# A nanobody against sporulation protein YqfC

Target, YqfC from Eubacteriales (possibly one domain of the protein): MQEHAREAVVSALKLPKDVMMGEVLLSFIGRQAVLIENYRSIVLYTDTLVKLQARNCRVLIHGARLTIEYYTSDEMRIAGFIQSVEFESS

Starting nanobody: EVQLVESGGGLVQPGGSLRLSCAASGVSSSAILMGWFRQAPGKGREFVATHLSIGTDTRTNYADSVKGRFTISRDNAGNSVYLQMNSLRAEDTAVYYCLFLAYGRDDGGRARTYWGQGTQVTVSS

Here is the predicted structure of the unmutated complex.
Amino acid sequence: MQEHAREAVVSALKLPKDVMMGEVLLSFIGRQAVLIENYRSIVLYTDTLVKLQARNCRVLIHGARLTIEYYTSDEMRIAGFIQSVEFESS
Amino acid sequence: EVQLVESGGGLVQPGGSLRLSCAASGVSSSAILMGWFRQAPGKGREFVATHLSIGTDTRTNYADSVKGRFTISRDNAGNSVYLQMNSLRAEDTAVYYCLFLAYGRDDGGRARTYWGQGTQVTVSS
Repeated sequence: MQEHAREAVVSALKLPKDVMMGEVLLSFIGRQAVLIENYRSIVLYTDTLVKLQARNCRVLIHGARLTIEYYTSDEMRIAGFIQSVEFESS
Repeated sequence: EVQLVESGGGLVQPGGSLRLSCAASGVSSSAILMGWFRQAPGKGREFVATHLSIGTDTRTNYADSVKGRFTISRDNAGNSVYLQMNSLRAEDTAVYYCLFLAYGRDDGGRARTYWGQGTQVTVSS
């Protein structure tokens, strides 16, 4: 479940490439953090909203004290108090 | 170690202007995103402005309360961010913090969020 998925997400991202192609992937550690893969760019970064552009949608992470803990070309981790996730058509 | 140092705060009369600066050291390249947040006494830290640079494109975003009065900018090297604050009001009184999403020299290819220690802006007649 989330405890199993947390370690699997960090250490063994061996998900099939076909499943990961093109789709944004979100992996939650409860309300404390979300790991996001396959995004294209940051649209907005505030303490209450991180908005990302993905291939076919925008992903809105709503919360409080949101921080991007780390960011690479492949993944980012957002921490804080996550309250909701919303998808918009792009 | 990445360090951010804000400067340019001070006491100013309503309607006045200030220019904040924030310089980063210990970064390996231009920051992905730079911004300003502020914290008034007794309140949480709130978003003020961000500047996002990707290649030759730029994008700025402002809190509604400062739009039209504040302008965020950066230097060409991407190591400093500025906030020009015009038409200041008493409600702008706060400690202002800069934020960088940036690669440190020893971060192993991950960018991280770094915060400055803050500079006081006081708008008072």

The site comprises two stretches of the target: the strand at I42 to Y45 with loop residues T46 and D47, and the strand at T67 to Y71 with loop residue T72. The binder's CDR3 lies along the second stretch, while framework residues F37, F47 and N61 meet the first. Numbering is sequential along each chain, not an antibody scheme.

All structures and binding outcomes here are computed, not measured. Each variant mutates the binder and is compared with the working design, the best one up to that point.

## 1. Y103W

Y103 in CDR3 only grazes target Y71 and T72. The predicted call on Y103W: much worse. No reliable pose emerges. Such light contact does not explain the loss, though the larger indole may fit this loop poorly.

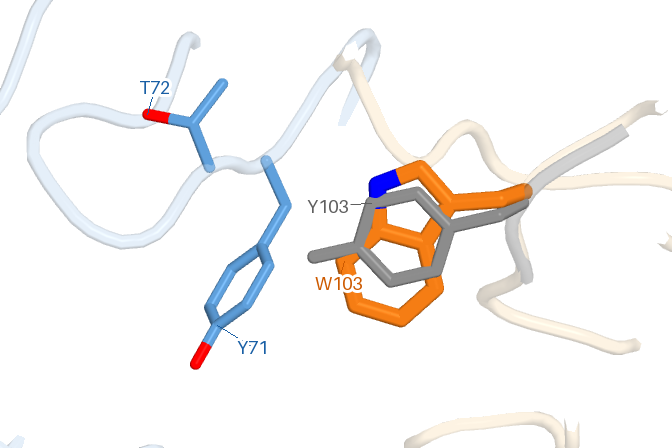
Y103W overlaid on the earlier pose near target Y71 and T72, with the old side chain gray, the new one orange and target residues blue. Throughout, dashed lines are the polar contacts of just the one model drawn; the text follows the consensus of the predictions, so the two can differ.

## 2. L33E

L33 in CDR1 rests against target Y45. The modelled binding verdict for L33E: greatly worsened. The variant has no dependable pose, probably because a carboxylate is costly to shield from water where leucine offers the ring a nonpolar surface.

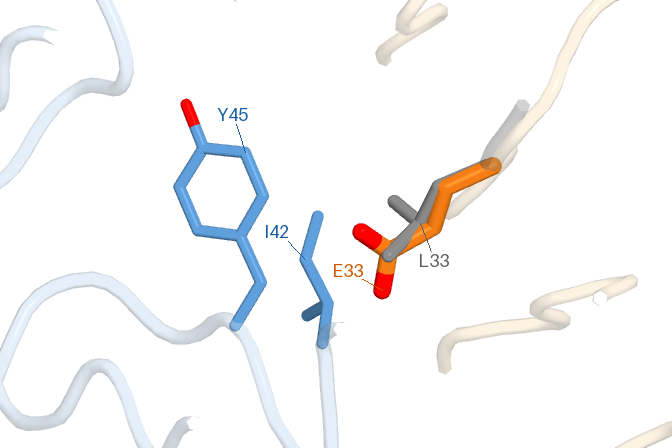
L33E overlaid on the earlier pose, with target I42 and Y45.

## 3. R110L

R110 in CDR3 lies against target Y70 and T72 and forms a salt bridge with E75. The predicted effect of R110L on binding is strongly negative. The complex cannot be modelled with confidence. Leucine lacks arginine's reach, charge and flat guanidinium group, and any of these could matter.

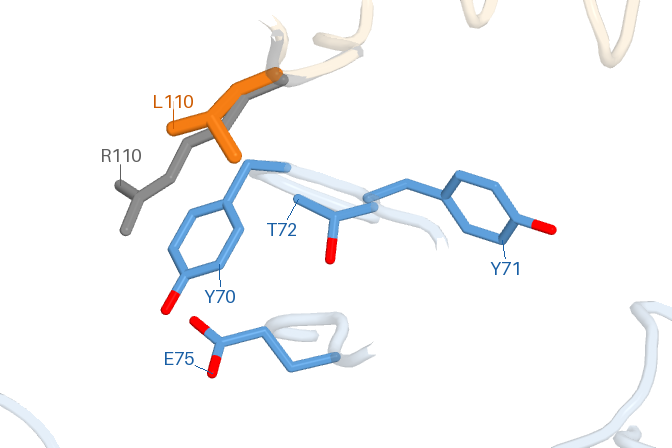
R110L overlaid on the earlier pose, with target Y70, Y71, T72 and E75.

## 4. Y103G

This mutation removes the CDR3 side chain that brushes target Y71 and T72. For the binder carrying Y103G, predicted association is heavily disfavored relative to the working design. No convincing pose remains. Since both enlarging and removing the ring do harm, tyrosine may help shape the loop.

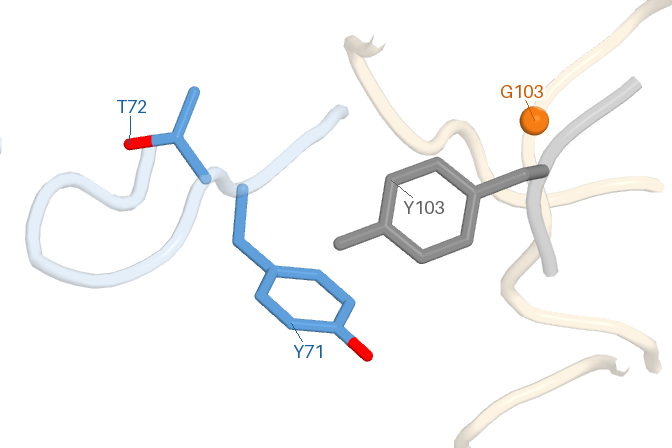
Y103G with target Y71 and T72.

## 5. L33R

The CDR1 leucine against target Y45 becomes a long, positively charged arginine. The computed call on L33R: much worse. The binder's placement becomes uncertain. Both charges fare badly here, suggesting that the position needs a nonpolar side chain.

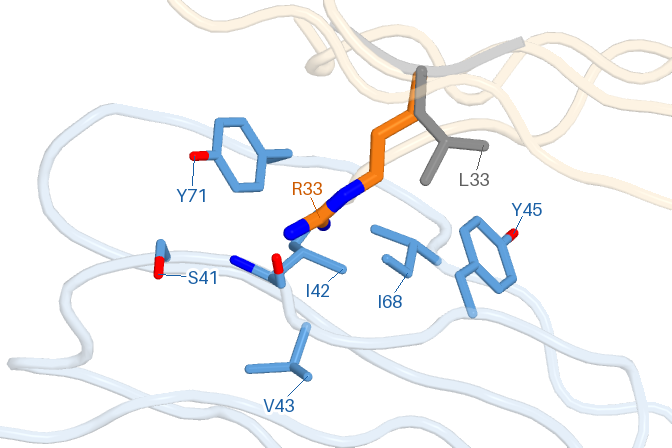
L33R overlaid on the earlier pose, with target S41, I42, V43, Y45, I68 and Y71.

## 6. A111I

A111 in CDR3 touches target Y71 and shares a backbone-to-backbone hydrogen bond with it. The predicted binding verdict for A111I: sharply worsened. There is no trustworthy pose. A branched side chain likely crowds a spot where the two backbones must approach closely.

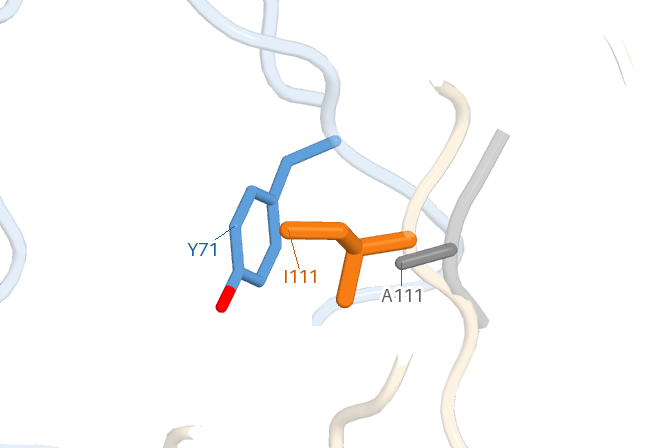
A111I with target Y71.

## 7. A111Y

The same alanine, touching and hydrogen-bonded to target Y71, now becomes aromatic. The modelled effect of A111Y on binding is strongly negative. Again no reliable pose appears. Two tyrosines can stack in principle, but there seems to be too little room here.

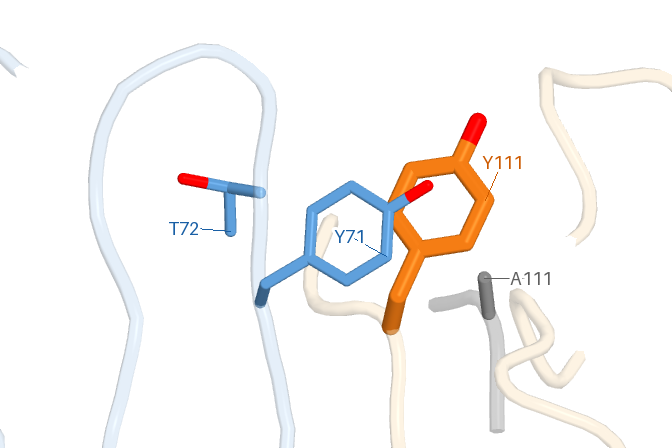
A111Y with target Y71 and T72.

## 8. I54V

I54 in CDR2 makes only glancing contact with target S41. For the binder carrying I54V, predicted association is favored over the working design. Valine, one carbon smaller, has no persistent target contact, so the contacts do not explain the gain. I54V is carried forward.

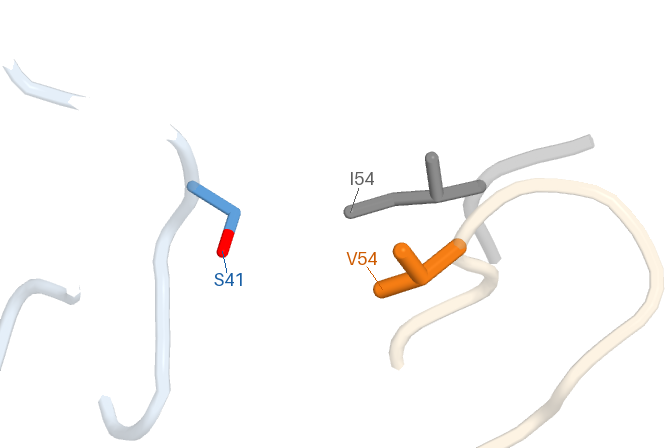
I54V with target S41.

## 9. A102G

A102 in CDR3 has no lasting contact with the target. The predicted call on A102G: much worse. The pose becomes unreliable. With no direct contact to lose, the cause may be that glycine's backbone freedom unsettles the loop in its present sequence.

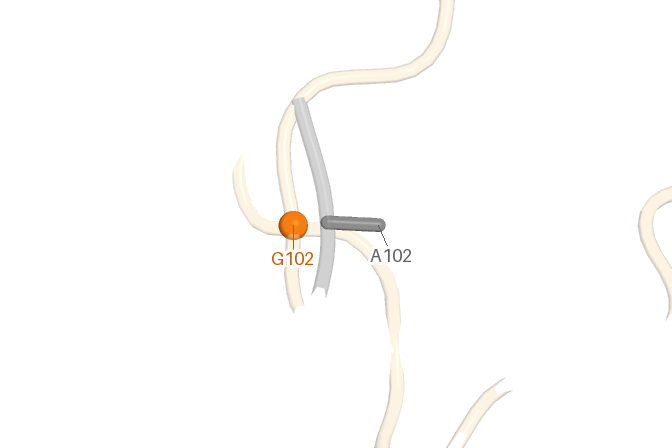
A102G overlaid on the earlier pose, with no target residue near enough to draw.

## 10. A111G

This mutation removes the methyl group of A111, which touches target Y71 and bonds to it through the backbone. The computed binding verdict for A111G: improved.

G111 keeps the backbone bond but gives up the packing. Binder L101 gains contact with target Y45, and L101 and A102 both gain backbone hydrogen bonds to Y71, while R110 loses contact with T72. Given the results with isoleucine and tyrosine, even a methyl may keep CDR3 from settling against the target. A111G joins I54V in the working design.

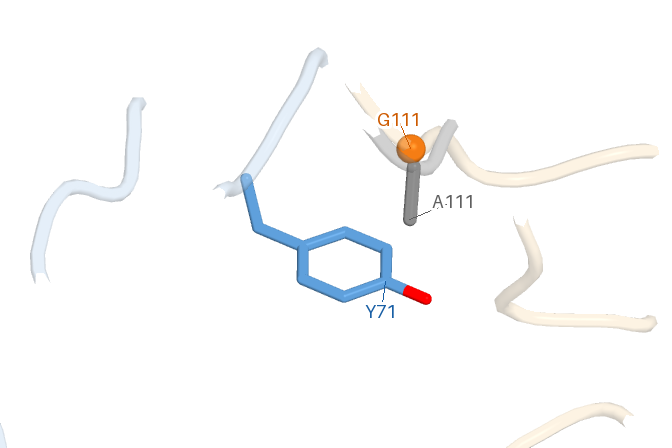
A111G with target Y71.

## 11. Y103W

In the working design, which now has V54 and G111, Y103 packs against target Y71. The predicted effect of Y103W on binding is negative. This time a pose holds and tryptophan also lies against Y71. The larger ring reaches no new partner, and tyrosine probably fits the loop better.

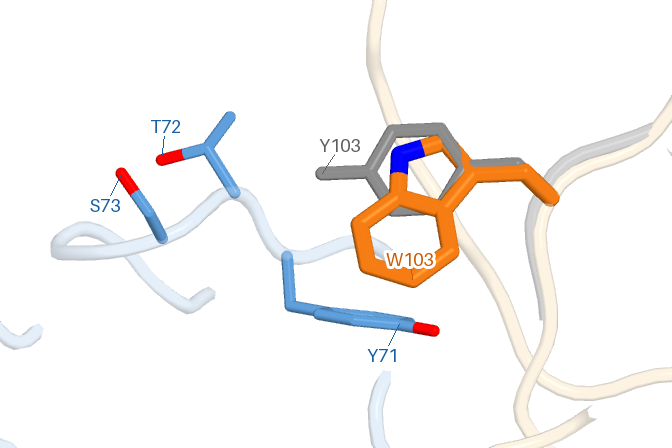
Y103W with target Y71, T72 and S73.

## 12. A102G

With G111 in place, the backbone of A102 hydrogen-bonds to target Y71. For the binder carrying A102G, modelled association is favored over the working design.

G102 only skims Y71. The backbone bonds from positions 101 and 102 to Y71 disappear, as does a contact between binder L52 and target V43, so the contacts do not account for the gain. The only sequence difference from variant 9 is G111, which makes the benefit dependent on that mutation. Perhaps the two glycines together allow a less strained loop. A102G is kept alongside I54V/A111G.

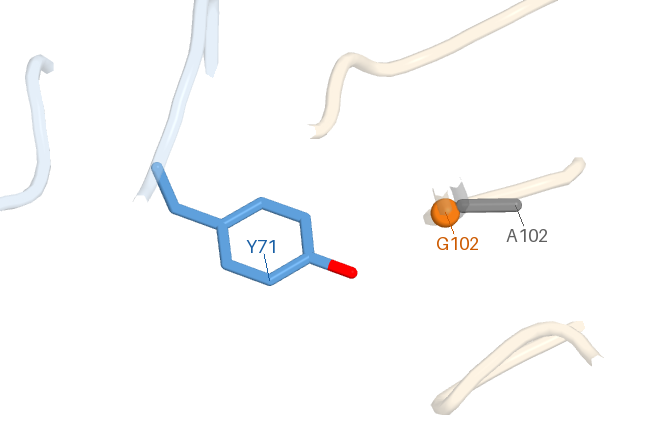
A102G with target Y71.

## 13. I32V

I32 in CDR1 sits against target Y71. The predicted call on I32V: no real difference. Valine keeps that contact, and binder L52 regains target V43. Either branched nonpolar side chain appears adequate, and the working design retains I32.

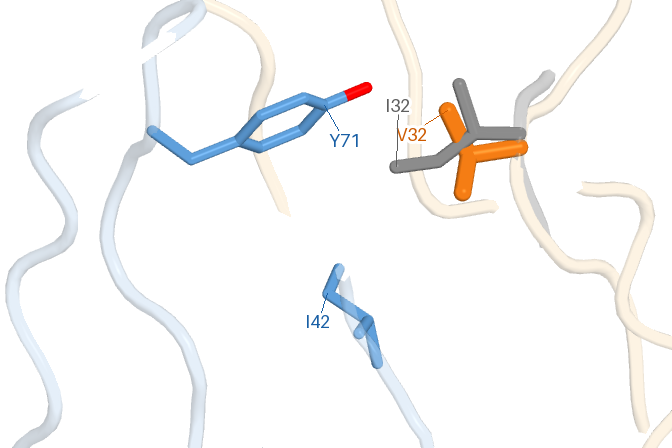
I32V with target I42 and Y71.

## 14. G108P

G108 in CDR3 makes no consistent target contact. The modelled binding verdict for G108P: greatly worsened. Proline makes none either, so the cause is probably indirect. Its ring restricts the backbone and may forbid a turn that glycine allows.

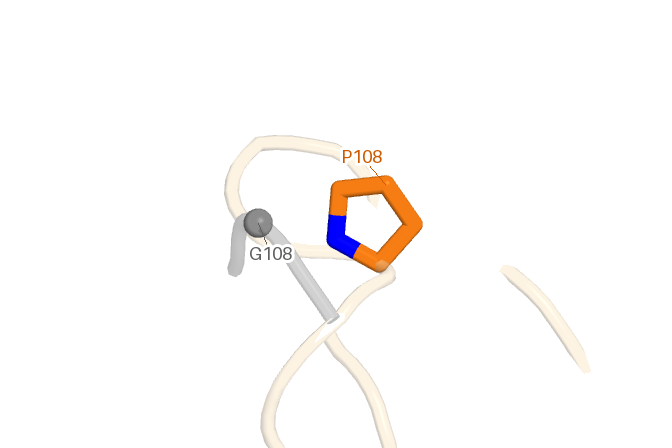
G108P, with the old binder overlaid on the new pose and no target residue near enough to draw.

## 15. T113D

T113 in CDR3 hydrogen-bonds to target Y45 and bonds to the I68 backbone through both its own backbone and its side chain. The predicted effect of T113D on binding is strongly negative. No dependable pose is found. Aspartate cannot donate a hydrogen bond as the hydroxyl does, and it likely brings a poorly accommodated charge to the strand edge.

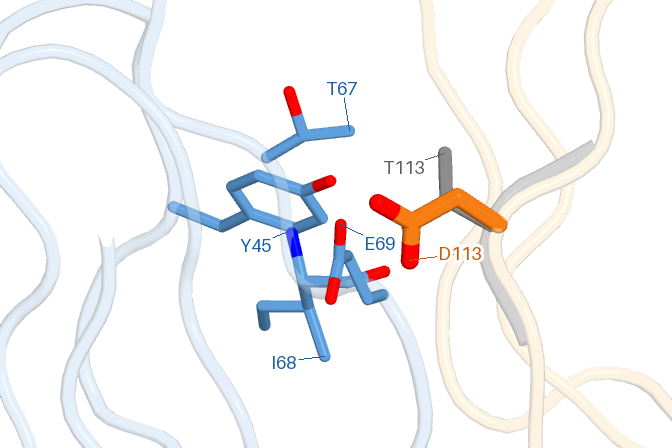
T113D overlaid on the earlier pose, with target Y45, T67, I68 and E69.

## 16. T113P

Proline replaces the threonine that hydrogen-bonds to target Y45 and I68. For the binder carrying T113P, computed association is heavily disfavored relative to the working design.

P113 merely rests on I68, and the pose shifts. Binder R59 loses its hydrogen bond to the target V43 backbone, and L101 loses contact with Y45. Proline has neither a hydroxyl nor a backbone NH, so threonine's bonds probably help hold the whole binder in register.

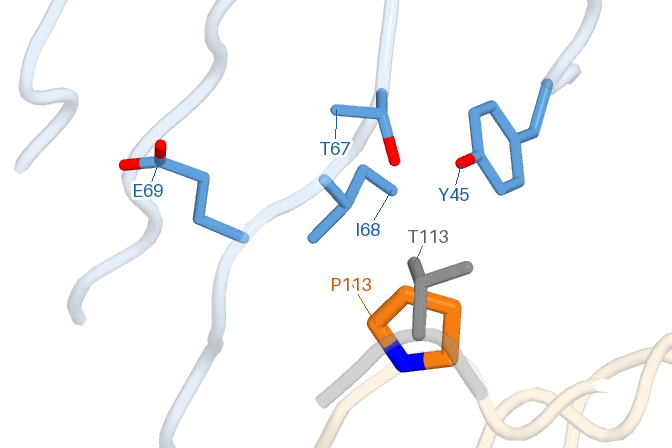
T113P with target Y45, T67, I68 and E69.

## 17. L99I

L99 in CDR3 leans on target Y45. The predicted call on L99I: about the same. Isoleucine keeps the contact, and binder L52 picks up target V43. An equally sized nonpolar side chain seems to serve despite its different branching. L99 stays in the working design.

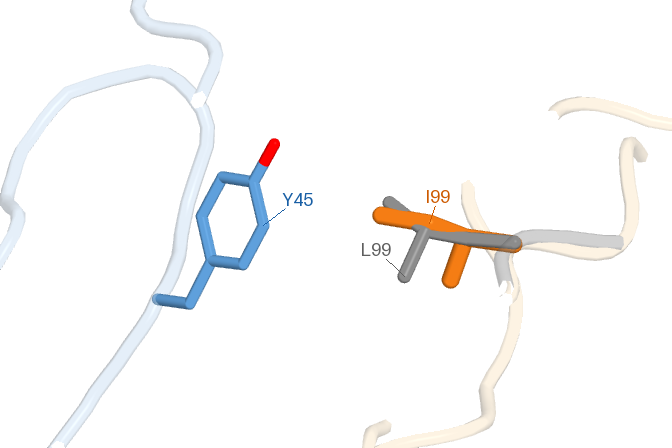
L99I with target Y45.

## 18. G102F

G102 in CDR3 has only faint contact with target Y71. The computed binding verdict for G102F: sharply worsened. The variant lacks a reliable pose. Phenylalanine probably needs more space, or allows less backbone freedom, than this part of the loop can tolerate.

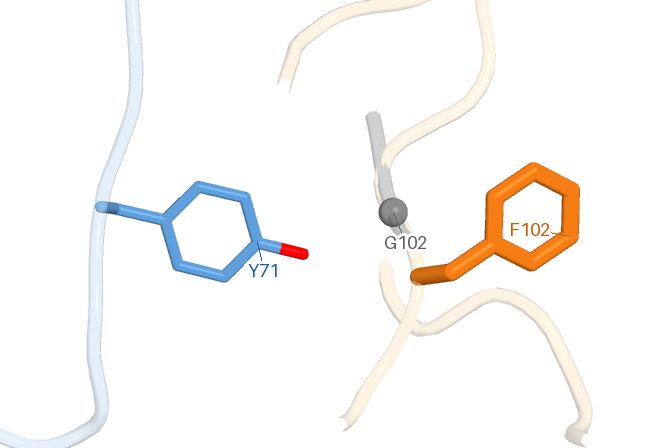
G102F with target Y71.

## The resulting design

The best design overall is I54V/A102G/A111G. It has a confidently modelled interface and is predicted to bind far better than the starting nanobody.

Final sequence: EVQLVESGGGLVQPGGSLRLSCAASGVSSSAILMGWFRQAPGKGREFVATHLSVGTDTRTNYADSVKGRFTISRDNAGNSVYLQMNSLRAEDTAVYYCLFLGYGRDDGGRGRTYWGQGTQVTVSS

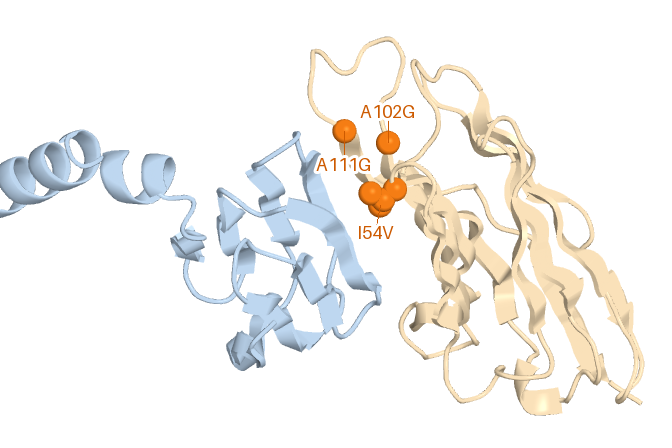
The final complex, with the target pale blue, the binder pale orange and the side chains that differ from the start as orange spheres.

## What this target wants

The predictions favor nonpolar cover for two target tyrosines. Y45 is met by binder L33, L99 and L101, and Y71 by I32, L101 and Y103, with L101 also reaching I68. Valine at 32 and isoleucine at 99 are tolerated, and tyrosine is preferred at 103. Binder F37 and F47 cover the target's T46 and D47 loop, N61 meets L44, and R59 bonds to the V43 backbone, although none of these four is tested by mutation.

Along the target's second strand, the predictions favor close backbone pairing: glycine at binder 111 opposite Y71, and threonine at 113 bonding to I68 and also to Y45. Arginine is preferred over leucine at 110, where the final design keeps the Y70 contact but no longer shows the E75 salt bridge. Glycine is favored at 102 only once G111 is present, so a rejected mutation can merit another test after the loop changes. Valine is favored at 54 for reasons the contacts leave open.

The predictions argue against charge at binder 33, bulk at 102 or 111, tryptophan or glycine at 103, aspartate or proline at 113, and proline at 108. All three retained mutations make a side chain smaller, which suggests that this site rewards room for the loops to settle, provided the nonpolar packing and strand hydrogen bonds stay intact.